Interviewer: What is the target?

Designer: A four-helix bundle protein from Bacteroidota, possibly just one domain of it.

Interviewer: The target sequence is MKIDRPYEQLPVWKNLMEFVKMIYMVTSTFPPDEKEGITRKLRNSVTDIPVFIASGVSSRISIDSKPFLQQASSALMQTETLLLISMHLSIIQASEFESFQNQILVLNDELQQLIIRIDRKFN

The starting binder, a nanobody, is QVQLVESGGGLVQAGGSLRLSCAASGSTFRILGMGWYRQAPGKERELVAAIDLFGNTNYADSVKGRFTISRDNAKNTVYLQMNSLKPEDTAVYYCNFEAVRAGIRGSEDYDYWGKGTPVTVSS

A model of the two together, with the target as the first chain:
């Protein structure tokens, strides 16, 4: 039976799983010569986000959760940067980048709200 | 070359429902956006509903709350569920896909249009 972990109940988690799925779907159509280039970098970066969240919110939230959530936020910004590079390389359209950036704003806001709650509770 | 196949139109009594579908086939492509437009006799073609890559929707004011657009990315198919139909919804309905060729750089995006499916709502 599947065990539901605390981090799976976060609003950011559900939105993030859909975002990861979309990155994989879009990068499957990238030029084949980018398979070991920007495709790999995007997939590594985007999958790091939930891994960092899981590390920080595995059993209980504490002041030690904050550095992991900050790493998740950094991986989210890395993903945005790689998408911006993809647009400048004409691999994705500007409208696609805008759609991804709008989702990244939502995800980043959800991450920052978690960090703010930790700061308020433990600092 | 992308070809669009529409279905689901016809004659319906006011207050009834119809579900339109439109599937894309053809060469390898990445679909950026999907939408439905309609044109009544003697009127300009107007946007009914659009849906982006992440499922964000935009509706004409005249159909909000009655029509629902959805997409199935695996099938390259867009749907329009039309409920509480009114005689003023009578029109030819066209699907529209914005797409680019997959696997290359610098591909221009193209608007592809279906041939249209007539919808008649009788009082």

Where is the site?

Designer: On target helices bearing Phe19, Met22, Val26, Glu96 and Phe100, and the loops around Pro31 and Gln93. Numbering is sequential along each chain, not by an antibody scheme. All structures and binding outcomes here are computed predictions, not measurements.

Interviewer: Consider the binder replacements Leu32→Thr, Asp52→Glu and Phe54→Trp. Do they raise, lower or preserve predicted binding?

Designer: They lower it. In CDR1, Thr32 keeps the target's Glu96 but loses Gln93. In CDR2, position 52 still grazes Ser99, and Trp54 meets the same patch around Phe19, Met22 and Phe100. Its bulk may fit less well, but the contacts don't settle the cause.

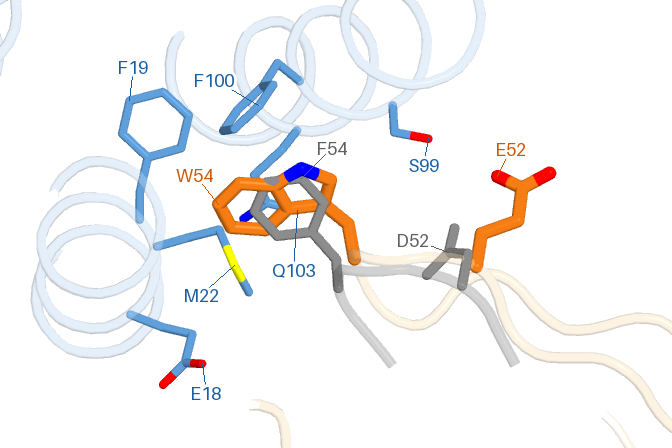
Phe54→Trp and Asp52→Glu by target Phe19, Met22, Ser99 and Phe100, with old side chains gray, new ones orange and target residues blue. Each close-up shows one of several predicted models, with close polar atoms joined by dashes; the description keeps to bonds found in a majority of the models.

Interviewer: Are Arg30→Tyr, Ala102→Asp and Arg105→Glu predicted to strengthen or weaken binding?

Designer: To weaken it greatly, with no reliable pose. CDR1's Arg30 forms a salt bridge with the target's Glu96, while in CDR3 Ala102 touches Thr29 and Arg105 pairs with Asp33 and Glu34. Trading positive charges for negative ones probably suits this acidic surface poorly.

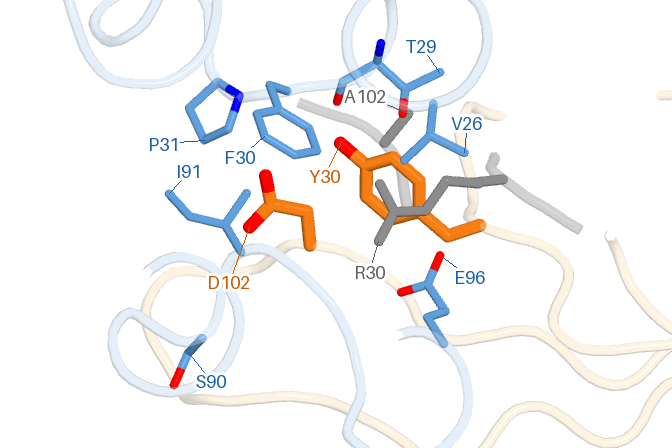
Arg30→Tyr and Ala102→Asp overlaid on the baseline pose, by target Thr29 and Glu96.

Interviewer: Does a variant with Arg30→Leu and Leu32→His gain or lose predicted affinity?

Designer: It loses heavily, and its placement is uncertain. Leucine can't supply Arg30's salt bridge or its hydrogen bonds to the target's Thr29 and Ile91 backbone. Histidine also alters the side chain beside Gln93 and Glu96.

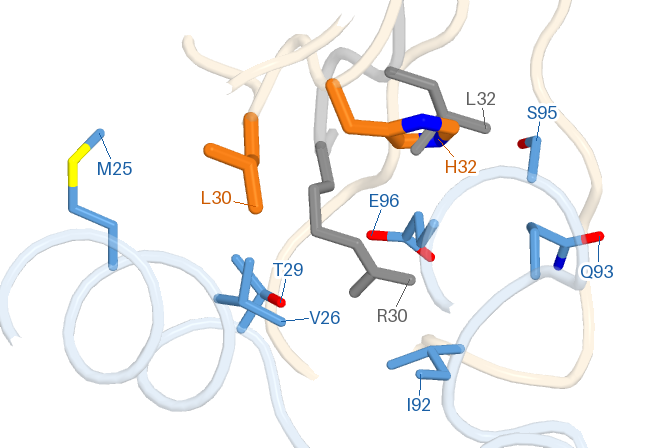
Arg30→Leu and Leu32→His by target Thr29, Gln93 and Glu96.

Interviewer: If the baseline acquires Phe54→Ile, Val100→Thr and Ile104→Thr, which way would binding move?

Designer: Far downward, the model suggests, with no settled pose. Branched isoleucine may fit Phe54's hydrophobic patch badly. The threonines also add polarity to CDR3, where Val100 meets the target's Gln93 and Ile104 brushes Pro31.

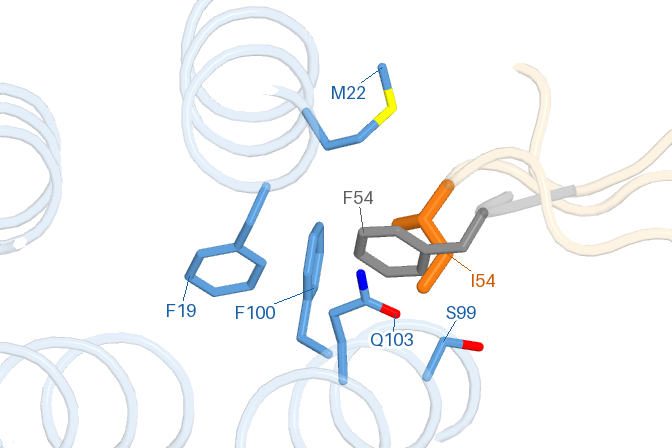
Phe54→Ile by target Phe19, Met22 and Phe100.

Interviewer: How is predicted binding affected by Leu32→Ile and Ser107→Tyr?

Designer: Very negatively, and the model can't place the binder confidently. Leu32 lies against the target's Gln93, to which CDR3's Ser107 makes a backbone hydrogen bond. A large ring could crowd that approach.

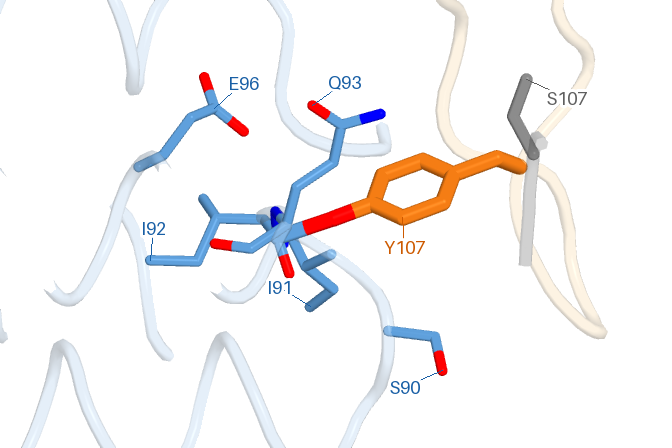
Ser107→Tyr by target Ile92 and Gln93.

Interviewer: Take Leu53→Val and Gly106→Asp. Is predicted binding raised, lowered or preserved?

Designer: Lowered, with the pose in doubt. CDR2's Leu53 reaches the target's Met22 and Phe100, where valine may fall short. CDR3's Gly106 hydrogen-bonds to Ser90, backbone to backbone, and may need glycine's flexibility.

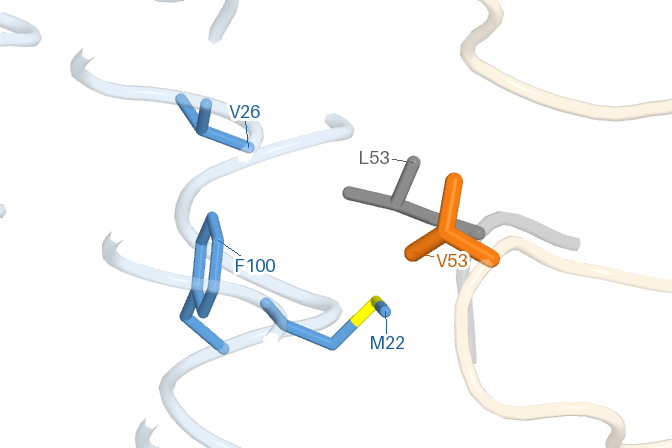
Leu53→Val by target Met22, Val26 and Phe100.

Interviewer: Should Arg30→Lys, Leu53→Tyr and Ser107→Glu strengthen or weaken binding?

Designer: They're predicted to weaken it sharply, leaving no dependable pose. Lysine keeps Arg30's charge but offers fewer hydrogen bonds. Tyrosine may overfill the space by the target's Met22, and glutamate adds charge near Gln93. Any could be responsible.

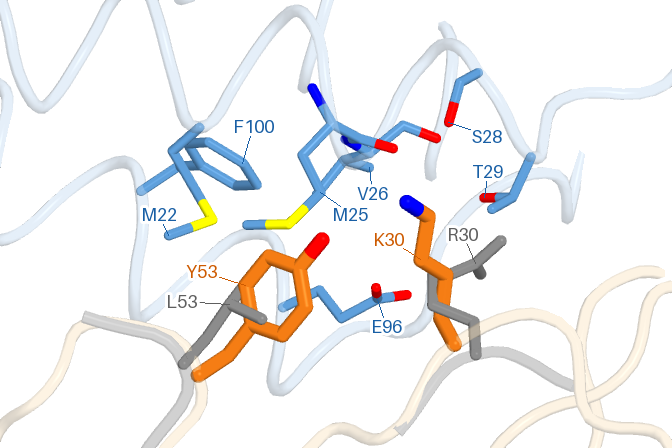
Arg30→Lys and Leu53→Tyr overlaid on the baseline pose, by target Met22, Glu96 and Phe100.

Interviewer: Tell me whether Ser107→Gly with Asp109→Glu gains or loses affinity.

Designer: It gains predicted affinity and becomes the baseline. Gly107 keeps the backbone hydrogen bond to the target's Gln93. Nearby in CDR3, Glu109 still touches Gln93 and adds a hydrogen bond to Ser95, plausibly through its longer reach.

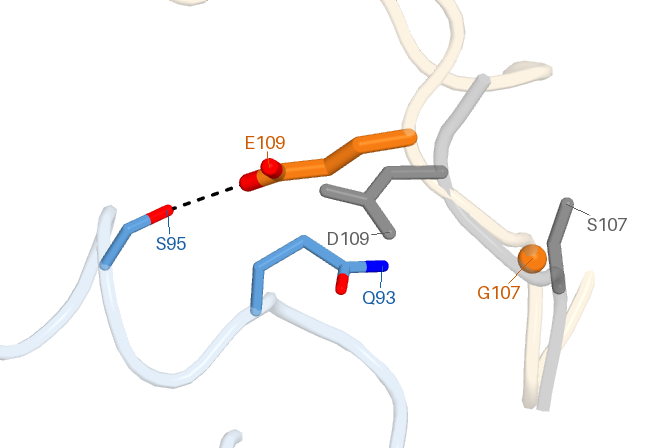
Asp109→Glu and Ser107→Gly by target Gln93 and Ser95.

Interviewer: Suppose that baseline acquires Arg30→Leu, Gly103→Gln and Arg105→Ile. Where does binding go?

Designer: Steeply down in the prediction, with no trustworthy pose. Neither hydrophobic substitute can form the arginines' salt bridges. Glutamine might also disturb CDR3 where Gly103 hydrogen-bonds to the backbone of the target's Thr29.

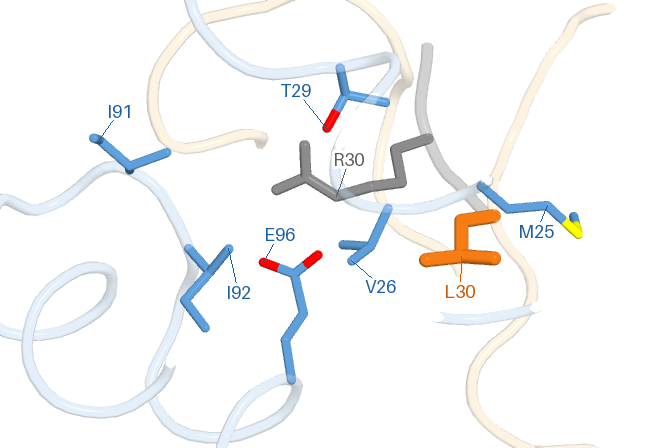
Arg30→Leu by target Val26, Thr29 and Glu96.

Interviewer: How do Thr28→Asn, Phe54→Met and Ile104→Val affect predicted binding?

Designer: Positively, so they all carry forward. CDR1's position 28 makes no lasting contact either way, and Val104 stays peripheral. Met54 covers the same patch as phenylalanine, and its flexibility may let CDR2 settle: Asp52 gains a hydrogen bond to the target's Ser99, and Leu53 now also meets Val26 and Glu96. Glu109 does lose its bond to Ser95.

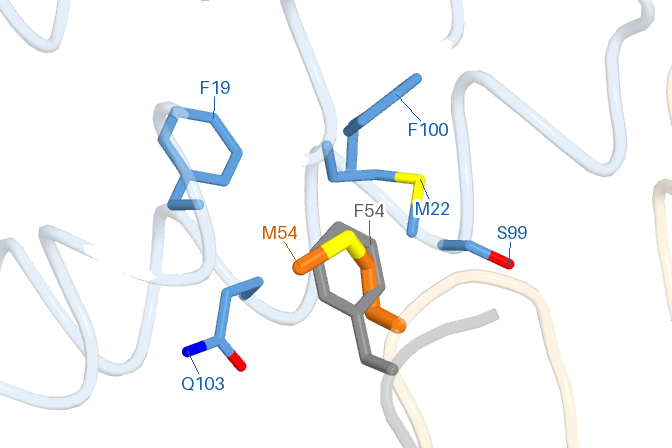
Phe54→Met by target Phe19, Met22 and Phe100.

Interviewer: Consider Asp52→Phe and Leu53→Tyr. Do they raise, lower or preserve predicted binding?

Designer: They lower it drastically, and the pose is unresolved. Phenylalanine can't make Asp52's hydrogen bond to the target's Ser99, and adjacent rings may overcrowd the space around Leu53.

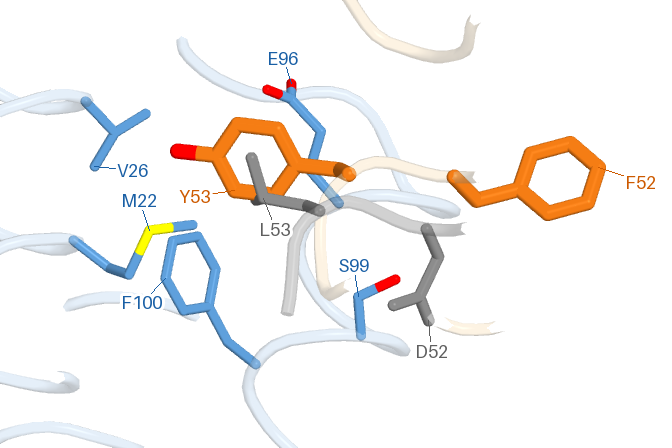
Leu53→Tyr and Asp52→Phe by target Met22, Ser99 and Phe100.

Interviewer: Are Leu53→Ile, Ala102→Gly and Glu109→Asp predicted to strengthen or weaken binding?

Designer: To weaken it greatly, without a convincing pose. Isoleucine changes the shape presented to the target's Met22 and Phe100, glycine removes the methyl beside Thr29, and aspartate shortens the side chain at Gln93. These modest changes don't clearly explain so large a drop.

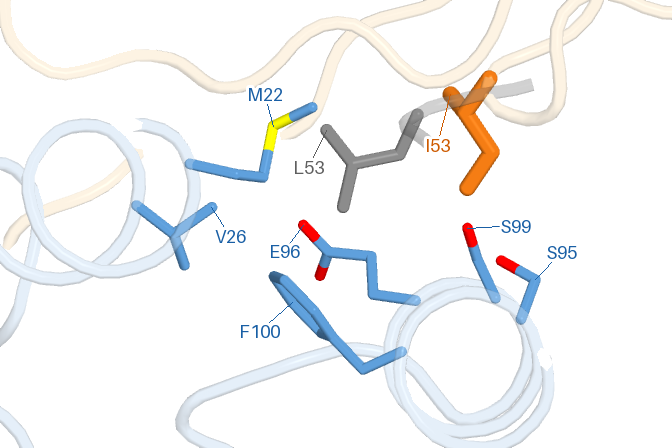
Leu53→Ile by target Met22, Val26 and Phe100.

Interviewer: Does the variant with Leu32→Val and Glu98→Lys gain or lose affinity?

Designer: It gains, by prediction, and is the new baseline. Val32 keeps the target's Glu96 and gives up Gln93. Glu109 trades Gln93 for its Ser95 hydrogen bond again, and Met54 adds a backbone bond to Ser99. CDR3's position 98 has no persistent contact before or after, though a positive charge may complement the acidic site from a distance.

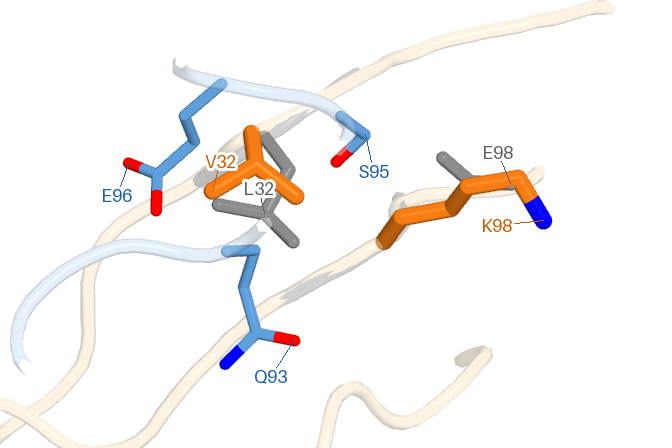
Leu32→Val and Glu98→Lys by target Gln93, Ser95 and Glu96.

Interviewer: If the baseline takes on Val32→Pro and Arg105→Ser, which way would binding move?

Designer: Downward, the model predicts. Pro32 still touches the target's Glu96. Ser105 hydrogen-bonds to the Leu89 backbone, which probably can't make up for losing Pro31 and the salt bridges to Asp33 and Glu34. Met54's bond to Ser99 also disappears.

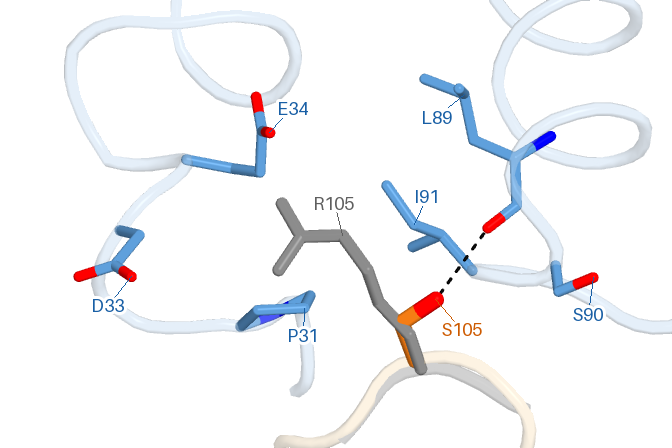
Arg105→Ser by target Pro31, Asp33, Glu34 and Leu89.

Interviewer: How is predicted binding affected by Arg30→Ile and Arg105→His?

Designer: Very negatively, with no clear placement. Isoleucine is uncharged and histidine mostly so, which probably leaves the target's Glu96, Asp33 and Glu34 without partners.

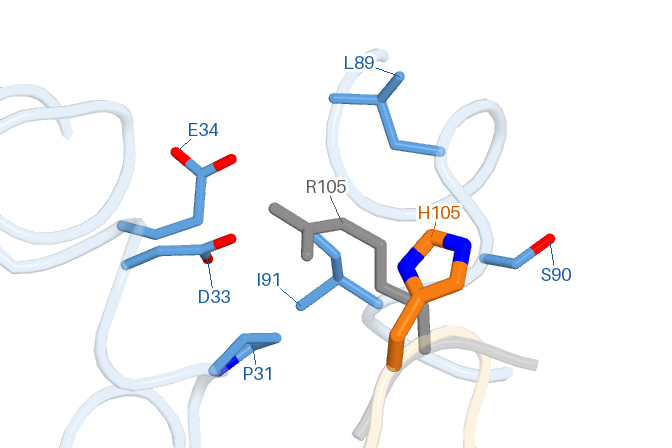
Arg105→His overlaid on the baseline pose, by target Pro31, Asp33 and Glu34.

Interviewer: Take Asp52→Met, Asn56→Ile and Gly107→Asp. Is predicted binding raised, lowered or preserved?

Designer: Greatly lowered, and the pose is unreliable. CDR2 turns hydrophobic where Asp52 bonds to the target's Ser99 and Asn56 skims Asn102. Aspartate may also be too large or too charged for Gly107's place beside Gln93.

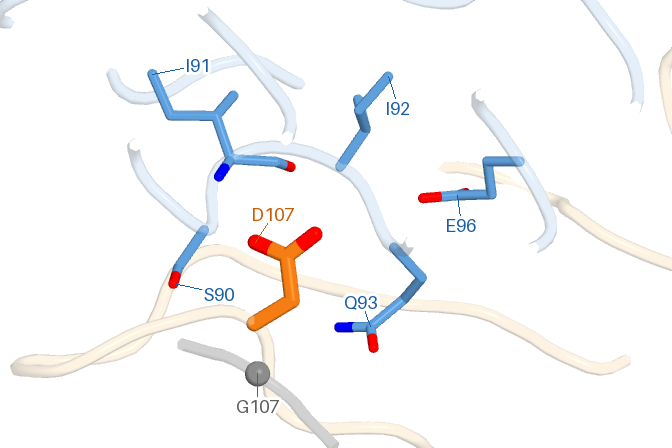
Gly107→Asp by target Ile92, Gln93 and Glu96.

Interviewer: Should Val32→Lys and Met54→Tyr strengthen or weaken binding?

Designer: They're predicted to weaken it severely, with no firm pose. Lysine might seem a match for the target's Glu96, but Arg30 already pairs with it. Tyrosine brings a rigid ring and a hydroxyl to Met54's largely hydrophobic patch. Either could be at fault.

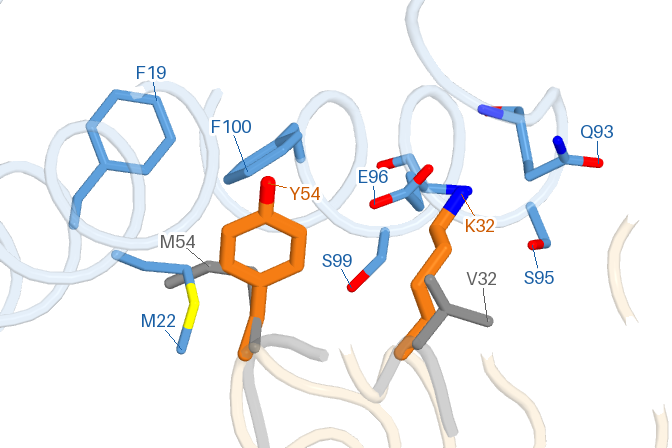
Met54→Tyr and Val32→Lys overlaid on the baseline pose, by target Phe19, Glu96 and Phe100.

Interviewer: Which design comes out best?

Designer: The one carrying Thr28→Asn, Leu32→Val, Phe54→Met, Glu98→Lys, Ile104→Val, Ser107→Gly and Asp109→Glu. It is predicted to bind far better than the start, with a moderately confident interface.

Its sequence is QVQLVESGGGLVQAGGSLRLSCAASGSNFRIVGMGWYRQAPGKERELVAAIDLMGNTNYADSVKGRFTISRDNAKNTVYLQMNSLKPEDTAVYYCNFKAVRAGVRGGEEYDYWGKGTPVTVSS

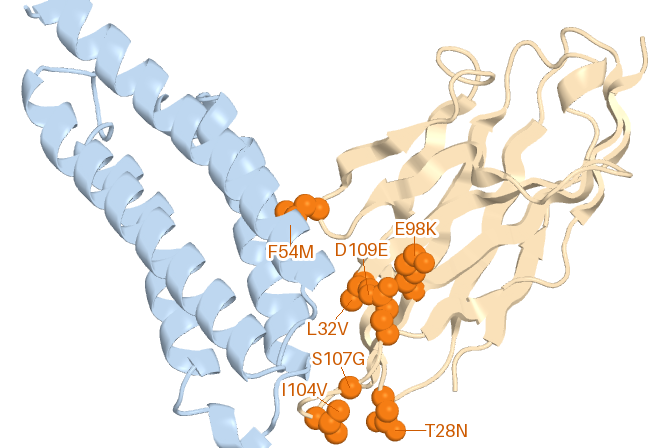
The final complex, target pale blue and binder pale orange, with side chains that differ from the start as orange spheres.

Interviewer: What does this target want from a binder?

Designer: Every round combines replacements, so individual preferences are inferences. The predictions favor arginines at binder positions 30 and 105, facing the target's Glu96 and its Asp33 and Glu34. They favor Leu53 and flexible Met54 on the hydrophobic patch around Phe19, Met22 and Phe100, with compact Val32 against Glu96.

In CDR3 they favor glycines at 103, 106 and 107 for backbone hydrogen bonds to the target's Thr29, Ser90 and Gln93. The binder's Asp52 and Glu109 supply hydrogen bonds to Ser99 and Ser95.

They argue against replacing either arginine, putting tyrosine or a beta-branched residue at binder position 53 or 54, making 52 hydrophobic, or adding bulky or acidic side chains at those glycines.